# Shaping an antibody against a Rap1a domain protein

Our target was a Rap1a immunity protein domain-containing protein from Comamonadaceae, possibly just one domain of it.

Target sequence: MRFAMKIICTAAIAACSVAHSADSAGKYYHGGGVGSVECPEFVNSISQAKTYGFGTPGYVNAMHGYTMFVSGFQSAYNMLTPNTCEIFPAVSSNQALSWVENYCRKNPLAKFATGVAALAMSLHSQRLQSCPR

The site ran from target S47 to N61: two helical stretches, including Q48, K50, T51, Y52, P57 and G58, joined by a loop bearing G53, F54 and T56.

Our binder was an antibody Fv, initially without a reliable pose on the target.

Starting design: VH: EVQLQESGPSLVKPSQTLSLTCSVTGDSVASHAWSWIRKFPGNKLEYMGYIDPKLITYYHPSLKSRISITRDTSKNQYYLQLNSVTTEDTATYYCASIPSGVWGAGTTVTVSS VL: DIVLTQSPATLSVTPGDSVSLSCRASQSVDDHLHWYQQKSHESPRLLIKYATTLESGIPSRFSGSGSGTDFTLSINSVETEDFGMYFCQQRYSGPHTFGGGTKLEIK

The two are predicted to dock like this:
Amino acid sequence: MRFAMKIICTAAIAACSVAHSADSAGKYYHGGGVGSVECPEFVNSISQAKTYGFGTPGYVNAMHGYTMFVSGFQSAYNMLTPNTCEIFPAVSSNQALSWVENYCRKNPLAKFATGVAALAMSLHSQRLQSCPR
Amino acid sequence: EVQLQESGPSLVKPSQTLSLTCSVTGDSVASHAWSWIRKFPGNKLEYMGYIDPKLITYYHPSLKSRISITRDTSKNQYYLQLNSVTTEDTATYYCASIPSGVWGAGTTVTVSS
Amino acid sequence: DIVLTQSPATLSVTPGDSVSLSCRASQSVDDHLHWYQQKSHESPRLLIKYATTLESGIPSRFSGSGSGTDFTLSINSVETEDFGMYFCQQRYSGPHTFGGGTKLEIK
């Protein structure tokens, strides 16, 4: 049983190292800005913004805070995550917002920042690890 | 019940400026976003642009150099100005709410000598 | 620009028939596809928003389906008041565009 425990602990340690990114109990505080906005509020905001059409000035103005949050998160993830050039290769801010909208519809108790983190975790294995020279 | 009515000239000479008014009743012009849409001979529709409650405008790229959409809250109206018109600007012009649930009756404008 | 291609250009039917009108986009517009009706000497009327959502006050014989690039407007049991032009519109990205229209006419 020592070999089975050793293998299980090794696999659990690798998974736990990702789970222990926050404090030792997996807890952390959310930053300011739209990151603490609850999913129902984000869904309502993007639903109203869509009446203008993507890429039009009315949409861009309505979504500005959310697009800035995604860009800030992206920069921090790339900067602080080992072996990471780009977490969102070929993913625009608008595509990221659409993905998080779908996440928020399925997870109404979550926050917008949790949705962005969920997107990053879903793409982590496919990330660009080395920047082109 | 929101109602929209276009008004303005039915004939404009080439190189002149086309100016149209949309009169809004049943709600404040400042409370919603409003658009201009035109229909050419041959049933082709073109979305010209919009103005929103914060006065943010969007214009079709082919019109951007010569279009202006403005509003006047005291008259409860919004406006289309299209500079340097040609015969290709002959169309029926509509004002409409966003998300385009309410349309005016339309006004036909002919551009000719 | 996103091109919307509507087919057929003309559809001749008898009242009571059920019909389908097609709109194809040159690239994905997700569900940001809207349907309008325009009868002779009238302004356009919104029928369907976001591909499938019936606008308030529109009869339930109208329905929409599709997403991405292929969209359909269906009319179950056409009534005499339904004859006229039908346009699709995308508001996915600027410039917003309309299809060329389908004329629904009496056979």
């Amino acid at each position: 049983m020592r070999f089975a425990m050793k293998i299980i602990c090794t696999a659990a340690i690798a998974a736990c190292s990702v789970a222990h990114s926050a404090d030792s109990a997996g807890k952390y505080y959310h930053g300011g800005g739209v990151g603490s906005v609850e999913c129902p509020e984000f869904v309502n905001s993007i639903s109203q913004a869509k009446t203008y059409g993507f890429g039009t000035p009315g949409y861009v103005n309505a979504m500005h805070g959310y697009t800035m949050f995604v860009s800030g998160f992206q920069s921090a993830y790339n900067m602080l995550t080992p072996n990471t050039c780009e977490i969102f290769p070929a993913v625009s801010s608008n595509q990221a917002l659409s993905w998080v909208e779908n996440y928020c519809r399925k997870n109404p108790l979550a926050k917008f920042a949790t949705g962005v983190a969920a997107l990053a975790m879903s793409l982590h294995s496919q990330r660009l690890q080395s920047c082109p020279r | 019940e929101v109602q929209l009515q276009e008004s303005g000239p039915s004939l404009v000479k080439p190189s002149q400026t086309l100016s149209l008014t949309c009169s809004v009743t049943g709600d404040s012009v400042a409370s919603h976003a409003w658009s201009w849409i035109r229909k050419f001979p041959g049933n082709k529709l073109e979305y010209m642009g919009y103005i929103d409650p914060k006065l943010i405008t969007y214009y079709h790229p082919s019109l951007k150099s010569r279009i202006s959409i403005t509003r006047d809250t005291s008259k409860n109206q919004y406006y289309l100005q299209l500079n340097s018109v040609t015969t290709e600007d002959t169309a029926t012009y509509y004002c409409a709410s966003i998300p385009s649930g309410v349309w005016g009756a339309g006004t036909t404008v002919t551009v000719s000598s | 620009d996103i091109v919307l291609t509507q087919s057929p250009a003309t559809l001749s039917v008898t009242p009571g028939d059920s019909v389908s009108l097609s709109c194809r986009a040159s690239q994905s517009v997700d569900d940001h596809l809207h349907w309008y009706q325009q009868k002779s000497h009238e302004s356009p009327r919104l029928l369907i928003k976001y591909a499938t959502t019936l606008e308030s006050g529109i009869p339930s014989r109208f329905s929409g389906s599709g997403s991405g690039t292929d969209f359909t407007l269906s009319i179950n049991s056409v009534e005499t008041e339904d004859f006229g032009m039908y346009f699709c519109q995308q508001r996915y990205s600027g410039p917003h565009t309309f299809g060329g229209g389908t004329k629904l006419e009496i056979k």

Every structure and outcome here was predicted by a model, and nothing was measured at the bench. A script made each set of edits on the best design so far, the parent. Binder residues carry VH or VL, numbered sequentially along each chain.

## 1. CDR-H2 and CDR-L2

We began with VH D52->E + VH I56->W + VL Y50->R: a probable impairment, by prediction. These edits lengthened an acid, enlarged a hydrophobic side chain and traded a ring for a positive charge. Neither this design nor its parent settled convincingly on the target, so contacts offered no explanation.

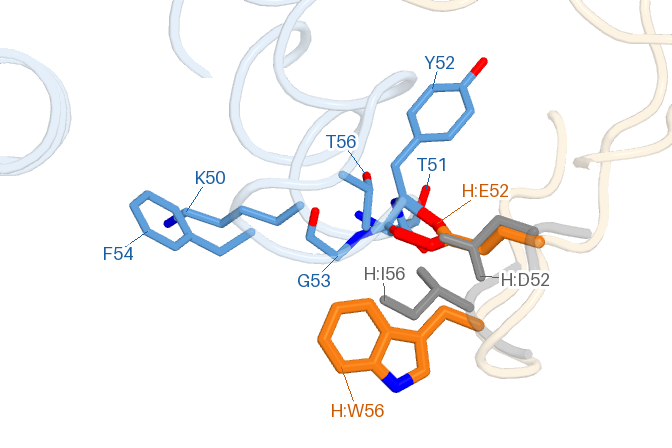
VH I56->W and VH D52->E near target K50 to T56, with the old binder laid onto the new pose, old side chains gray, new ones orange and target residues blue. Each close-up shows one of several predicted models, with close polar atoms joined by dashes; the text goes by what most predictions agree on, which may be fewer bonds.

## 2. CDR-H1 and CDR-H2

Given VH A33->L + VH D52->W + VH T57->W, the model expected diminished binding. All three added hydrophobic bulk, but the placement stayed uncertain, and we could not blame any one of them.

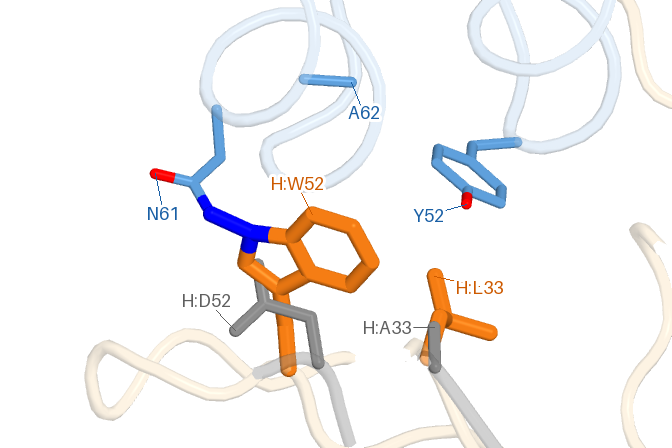
VH D52->W and VH A33->L near target Y52, N61 and A62, with the old binder laid onto the new pose.

## 3. Position 32 in CDR-L1

Next to the parent, the VL H32->R design was predicted to bind worse. A compact ring became a long, positive side chain, still with no dependable pose to interpret.

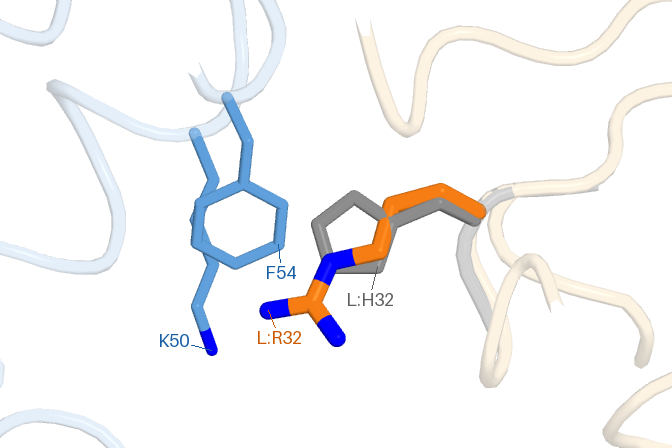
VL H32->R with target K50 and F54.

## 4. Position 53 in CDR-H2

Swapping in VH P53->D left a weaker predicted binder. Replacing proline frees the backbone, and aspartate adds a negative charge, but without a trustworthy pose we could not say whether either mattered.

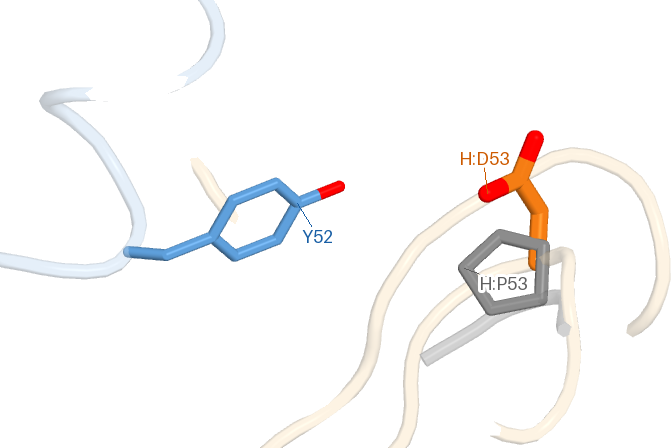
VH P53->D with target Y52.

## 5. Position 98 in CDR-H3

Honestly, the VH I98->L design looked like an improvement in the model. A credible pose appeared, with the leucine resting against target T51 and Y52. Leucine is isoleucine's isomer, branching one carbon farther from the backbone, so shape probably mattered more than greasiness. This design became the parent.

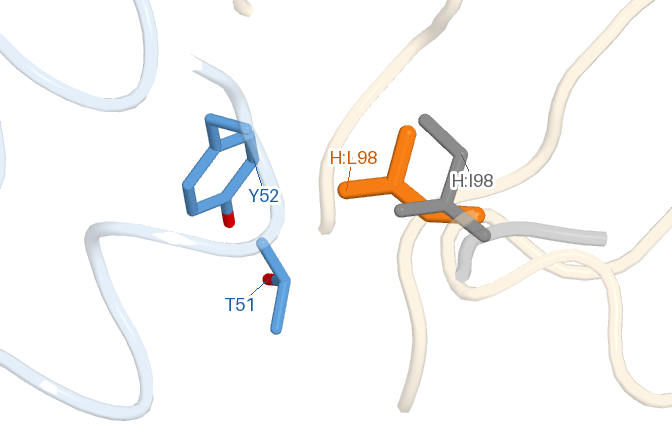
VH I98->L with target T51 and Y52.

## 6. CDR-H2 and CDR-L3

With VH I56->L + VL R91->K + VL G94->S, the predicted grip loosened sharply. In the parent, VH I56 lay against target P57 and N61, VL R91 grazed target K50, T51 and G53, and VL G94 brushed target F54 and T56. These edits looked mild on paper, yet together they left no reliable pose.

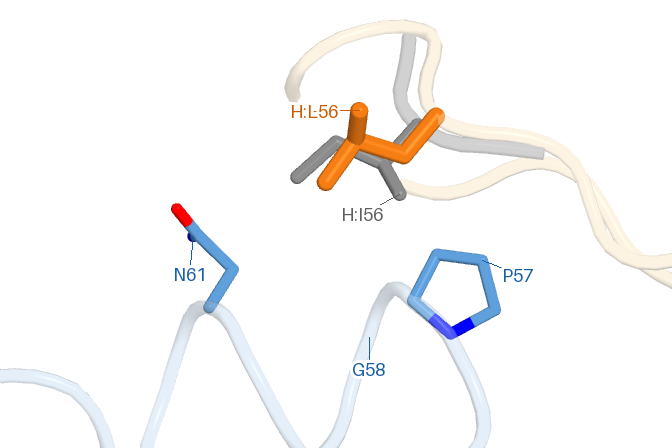
VH I56->L with target P57, G58 and N61.

## 7. Position 32 on the leucine parent

VL H32->R, now alongside VH L98, was a probable impairment in the model. Histidine had leaned on target K50, and arginine did too, bringing two positive charges close. VL S93 gained packing against target F54, and VL G94 a backbone hydrogen bond to it. Repulsion may have outweighed those gains in this setting.

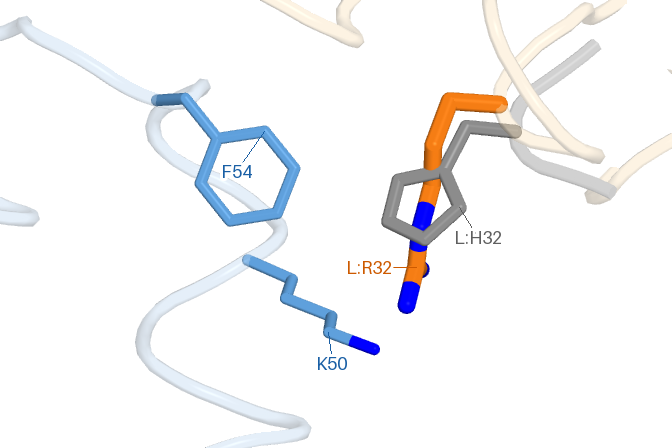
VL H32->R with target K50 and F54.

## 8. Position 50 in CDR-H2

Given VH Y50->F, the model expected greatly diminished binding. The tyrosine had nestled against target Y52, T56 and G58, hydrogen bonding to T56 and the G58 backbone. We removed only a hydroxyl, and the pose became unreliable. That suggested the polar tip was an anchor that the ring alone could not replace.

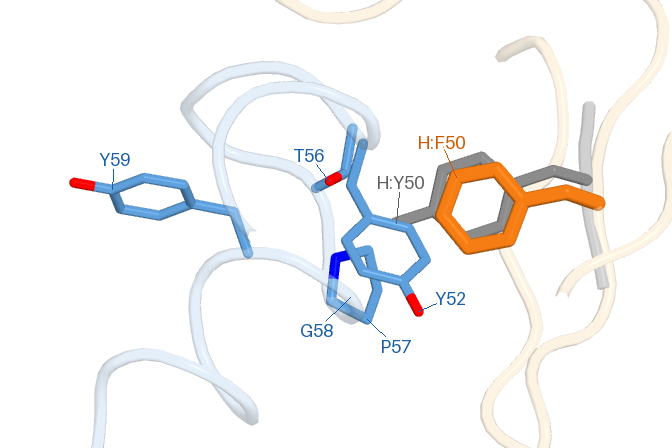
VH Y50->F with target Y52, T56, P57, G58 and Y59.

## 9. CDR-H3, CDR-L1 and CDR-L3

Next to the parent, VH P99->R + VL H32->R + VL R91->P was predicted to bind better. Where VH P99 had made no consistent contact, arginine reached target T51, packing and hydrogen bonding there. VL P91 touched the target only lightly, like its predecessor. VL G94 gained the backbone bond to target F54, while VH K54 lost a hydrogen bond to target N61.

Notice that VL R32, unfavorable alone, still sat by target K50. Perhaps removing the charge at VL 91 made it tolerable, or the new T51 contact compensated. We could not separate the edits, and all three went forward.

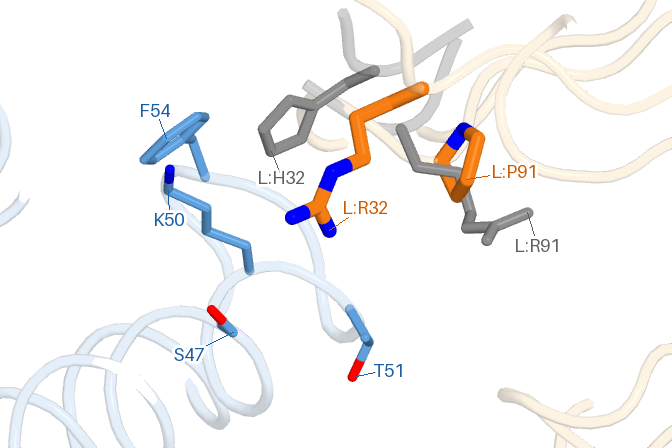
VL H32->R and VL R91->P with target S47, K50, T51 and F54.

## 10. Position 32 beside the lysine

Swapping in VL R32->Y left a weaker predicted binder. Tyrosine kept the packing against target K50 and removed the like-charge pairing, so the contacts did not explain the loss. Charge alone was evidently a poor guide here.

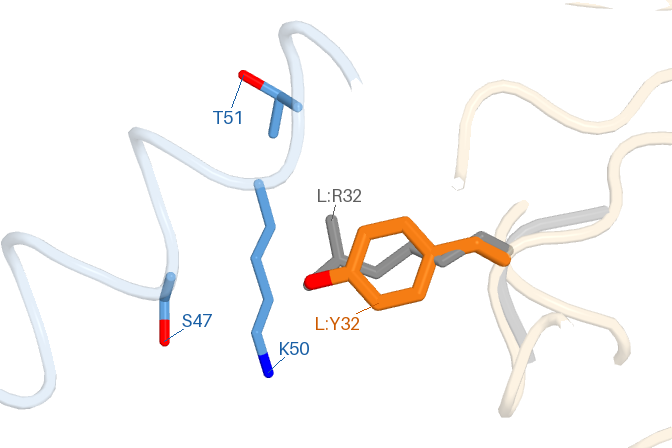
VL R32->Y with target S47, K50 and T51.

## 11. Position 57 in CDR-H2

Honestly, the VH T57->L design looked like a wash in the model. Threonine and leucine both merely skimmed target P57, so the extra hydrophobic surface presumably had little to cover. We kept the parent.

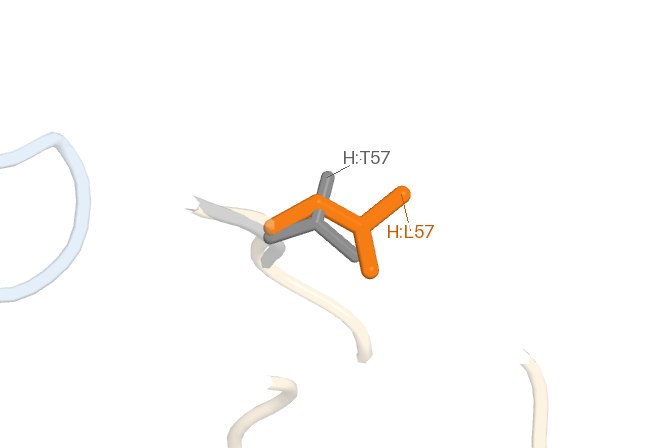
VH T57->L, with no target residue close enough to be drawn.

## 12. CDR-H1 and CDR-H3

With VH H32->N + VH A33->P + VH G101->F, the predicted grip tightened. VH A33 had scarcely reached target Y52, whereas proline sat against it, a pairing that generally suits aromatic rings. VH L98 gained packing on target T51 relative to the parent, and VH R99 a hydrogen bond to the target Q48 backbone.

VH 32 and VH 101 made no lasting target contact before or after, though they might have shaped the loops. Credit stayed with the trio, which gave us a new parent.

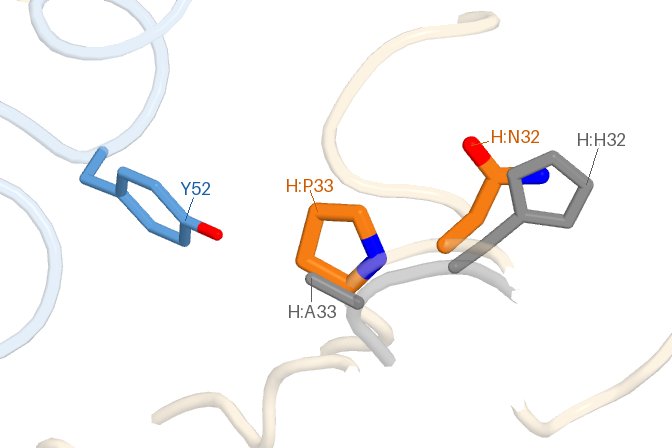
VH A33->P and VH H32->N with target Y52.

## 13. CDR-H2, CDR-H3 and CDR-L3

VH Y50->M + VH R99->M + VL Y92->N was, by prediction, a probable severe impairment. The methionines could not reproduce the side-chain hydrogen bonds from VH Y50 to target T56 and G58, or from VH R99 to target Q48 and T51. VL Y92 had packed against target F54 and bonded to it backbone to backbone. No convincing pose survived, consistent with the earlier loss of the VH Y50 hydroxyl.

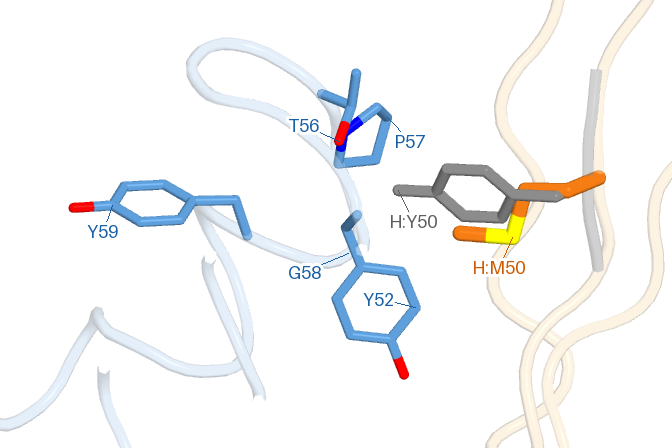
VH Y50->M with target Y52, T56, P57, G58 and Y59, the variant laid onto the earlier design's pose.

## 14. CDR-H2, CDR-L1 and CDR-L3

Given VH I56->H + VL R32->Y + VL Y92->F, the model expected much diminished binding. These edits changed the side chains facing target P57 and N61, K50, and F54, respectively, and the pose became uncertain. VL R32->Y had done less harm on an earlier parent, so the other edits may have contributed.

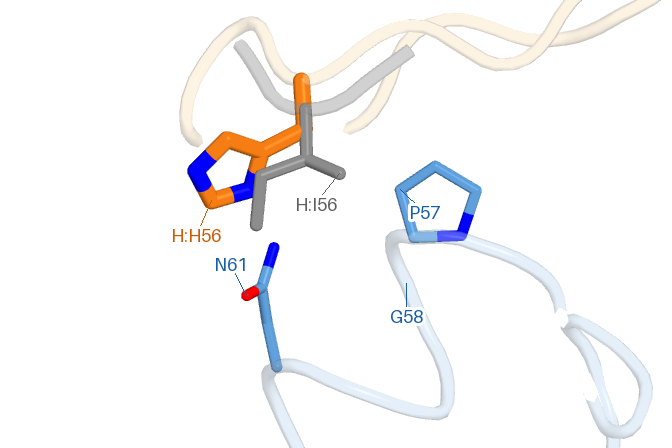
VH I56->H with target P57, G58 and N61.

## 15. CDR-H2, CDR-H3 and CDR-L3

Next to the parent, VH I56->N + VH R99->I + VL G94->A was predicted to bind worse. VH N56 only grazed target P57 and N61, where isoleucine had packed. VH I99 lost arginine's hydrogen bonds and just brushed target T51. VL A94 kept the backbone bond to target F54 and added contact with target G55.

Elsewhere, VH Y50 lost its bond to target T56 and its packing on G58, and VH D52 its bond to target Y52. The VH losses plausibly outweighed the small VL gain.

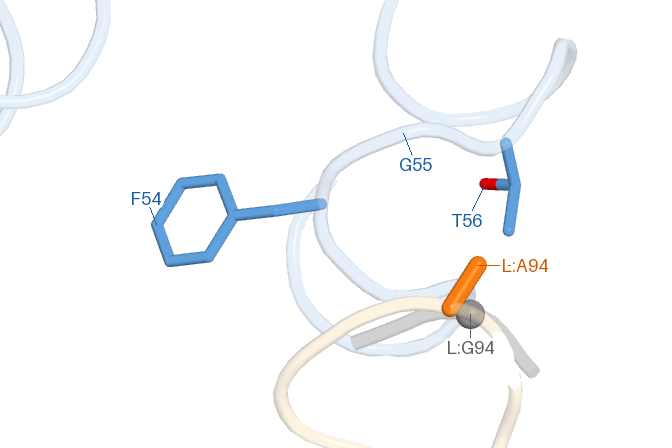
VL G94->A with target F54, G55 and T56.

## What this target wanted

Design 12 was the best overall, predicted to bind far better than the start, with moderate confidence in its interface. It carried VH H32->N + VH A33->P + VH I98->L + VH P99->R + VH G101->F + VL H32->R + VL R91->P.

Final design: VH: EVQLQESGPSLVKPSQTLSLTCSVTGDSVASNPWSWIRKFPGNKLEYMGYIDPKLITYYHPSLKSRISITRDTSKNQYYLQLNSVTTEDTATYYCASLRSFVWGAGTTVTVSS VL: DIVLTQSPATLSVTPGDSVSLSCRASQSVDDRLHWYQQKSHESPRLLIKYATTLESGIPSRFSGSGSGTDFTLSINSVETEDFGMYFCQQPYSGPHTFGGGTKLEIK

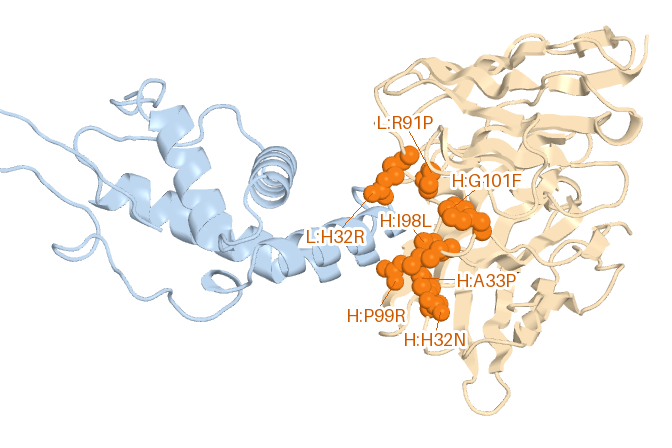
The whole final complex, with the target pale blue, the binder pale orange and side chains that differ from the start as orange spheres.

So what did the predictions favor? They favored surrounding target Y52, with VH P33 and VH L98 supplying nonpolar packing, VH D52 a hydrogen bond, and VL H96 a bond to its backbone. Single edits gave the clearest support for leucine at VH 98 and for tyrosine at VH 50, whose hydroxyl apparently secured target T56 and G58.

Around that core, the favored design offered target Q48 and T51 a long hydrogen-bond donor, VH R99. It covered target P57 with hydrophobic VH I56 and aromatic VH Y58. VL Y92, S93 and G94 held target F54 through packing and backbone bonds. Beside target K50, VL R32 beat tyrosine, but appeared in a winner only alongside VH R99 and VL P91.

The predictions argued against stripping the polar groups from VH Y50 or VH R99 and against replacing VH I56, although the last two were tested only in combinations. Added bulk at VH 57, on the rim, brought no predicted gain.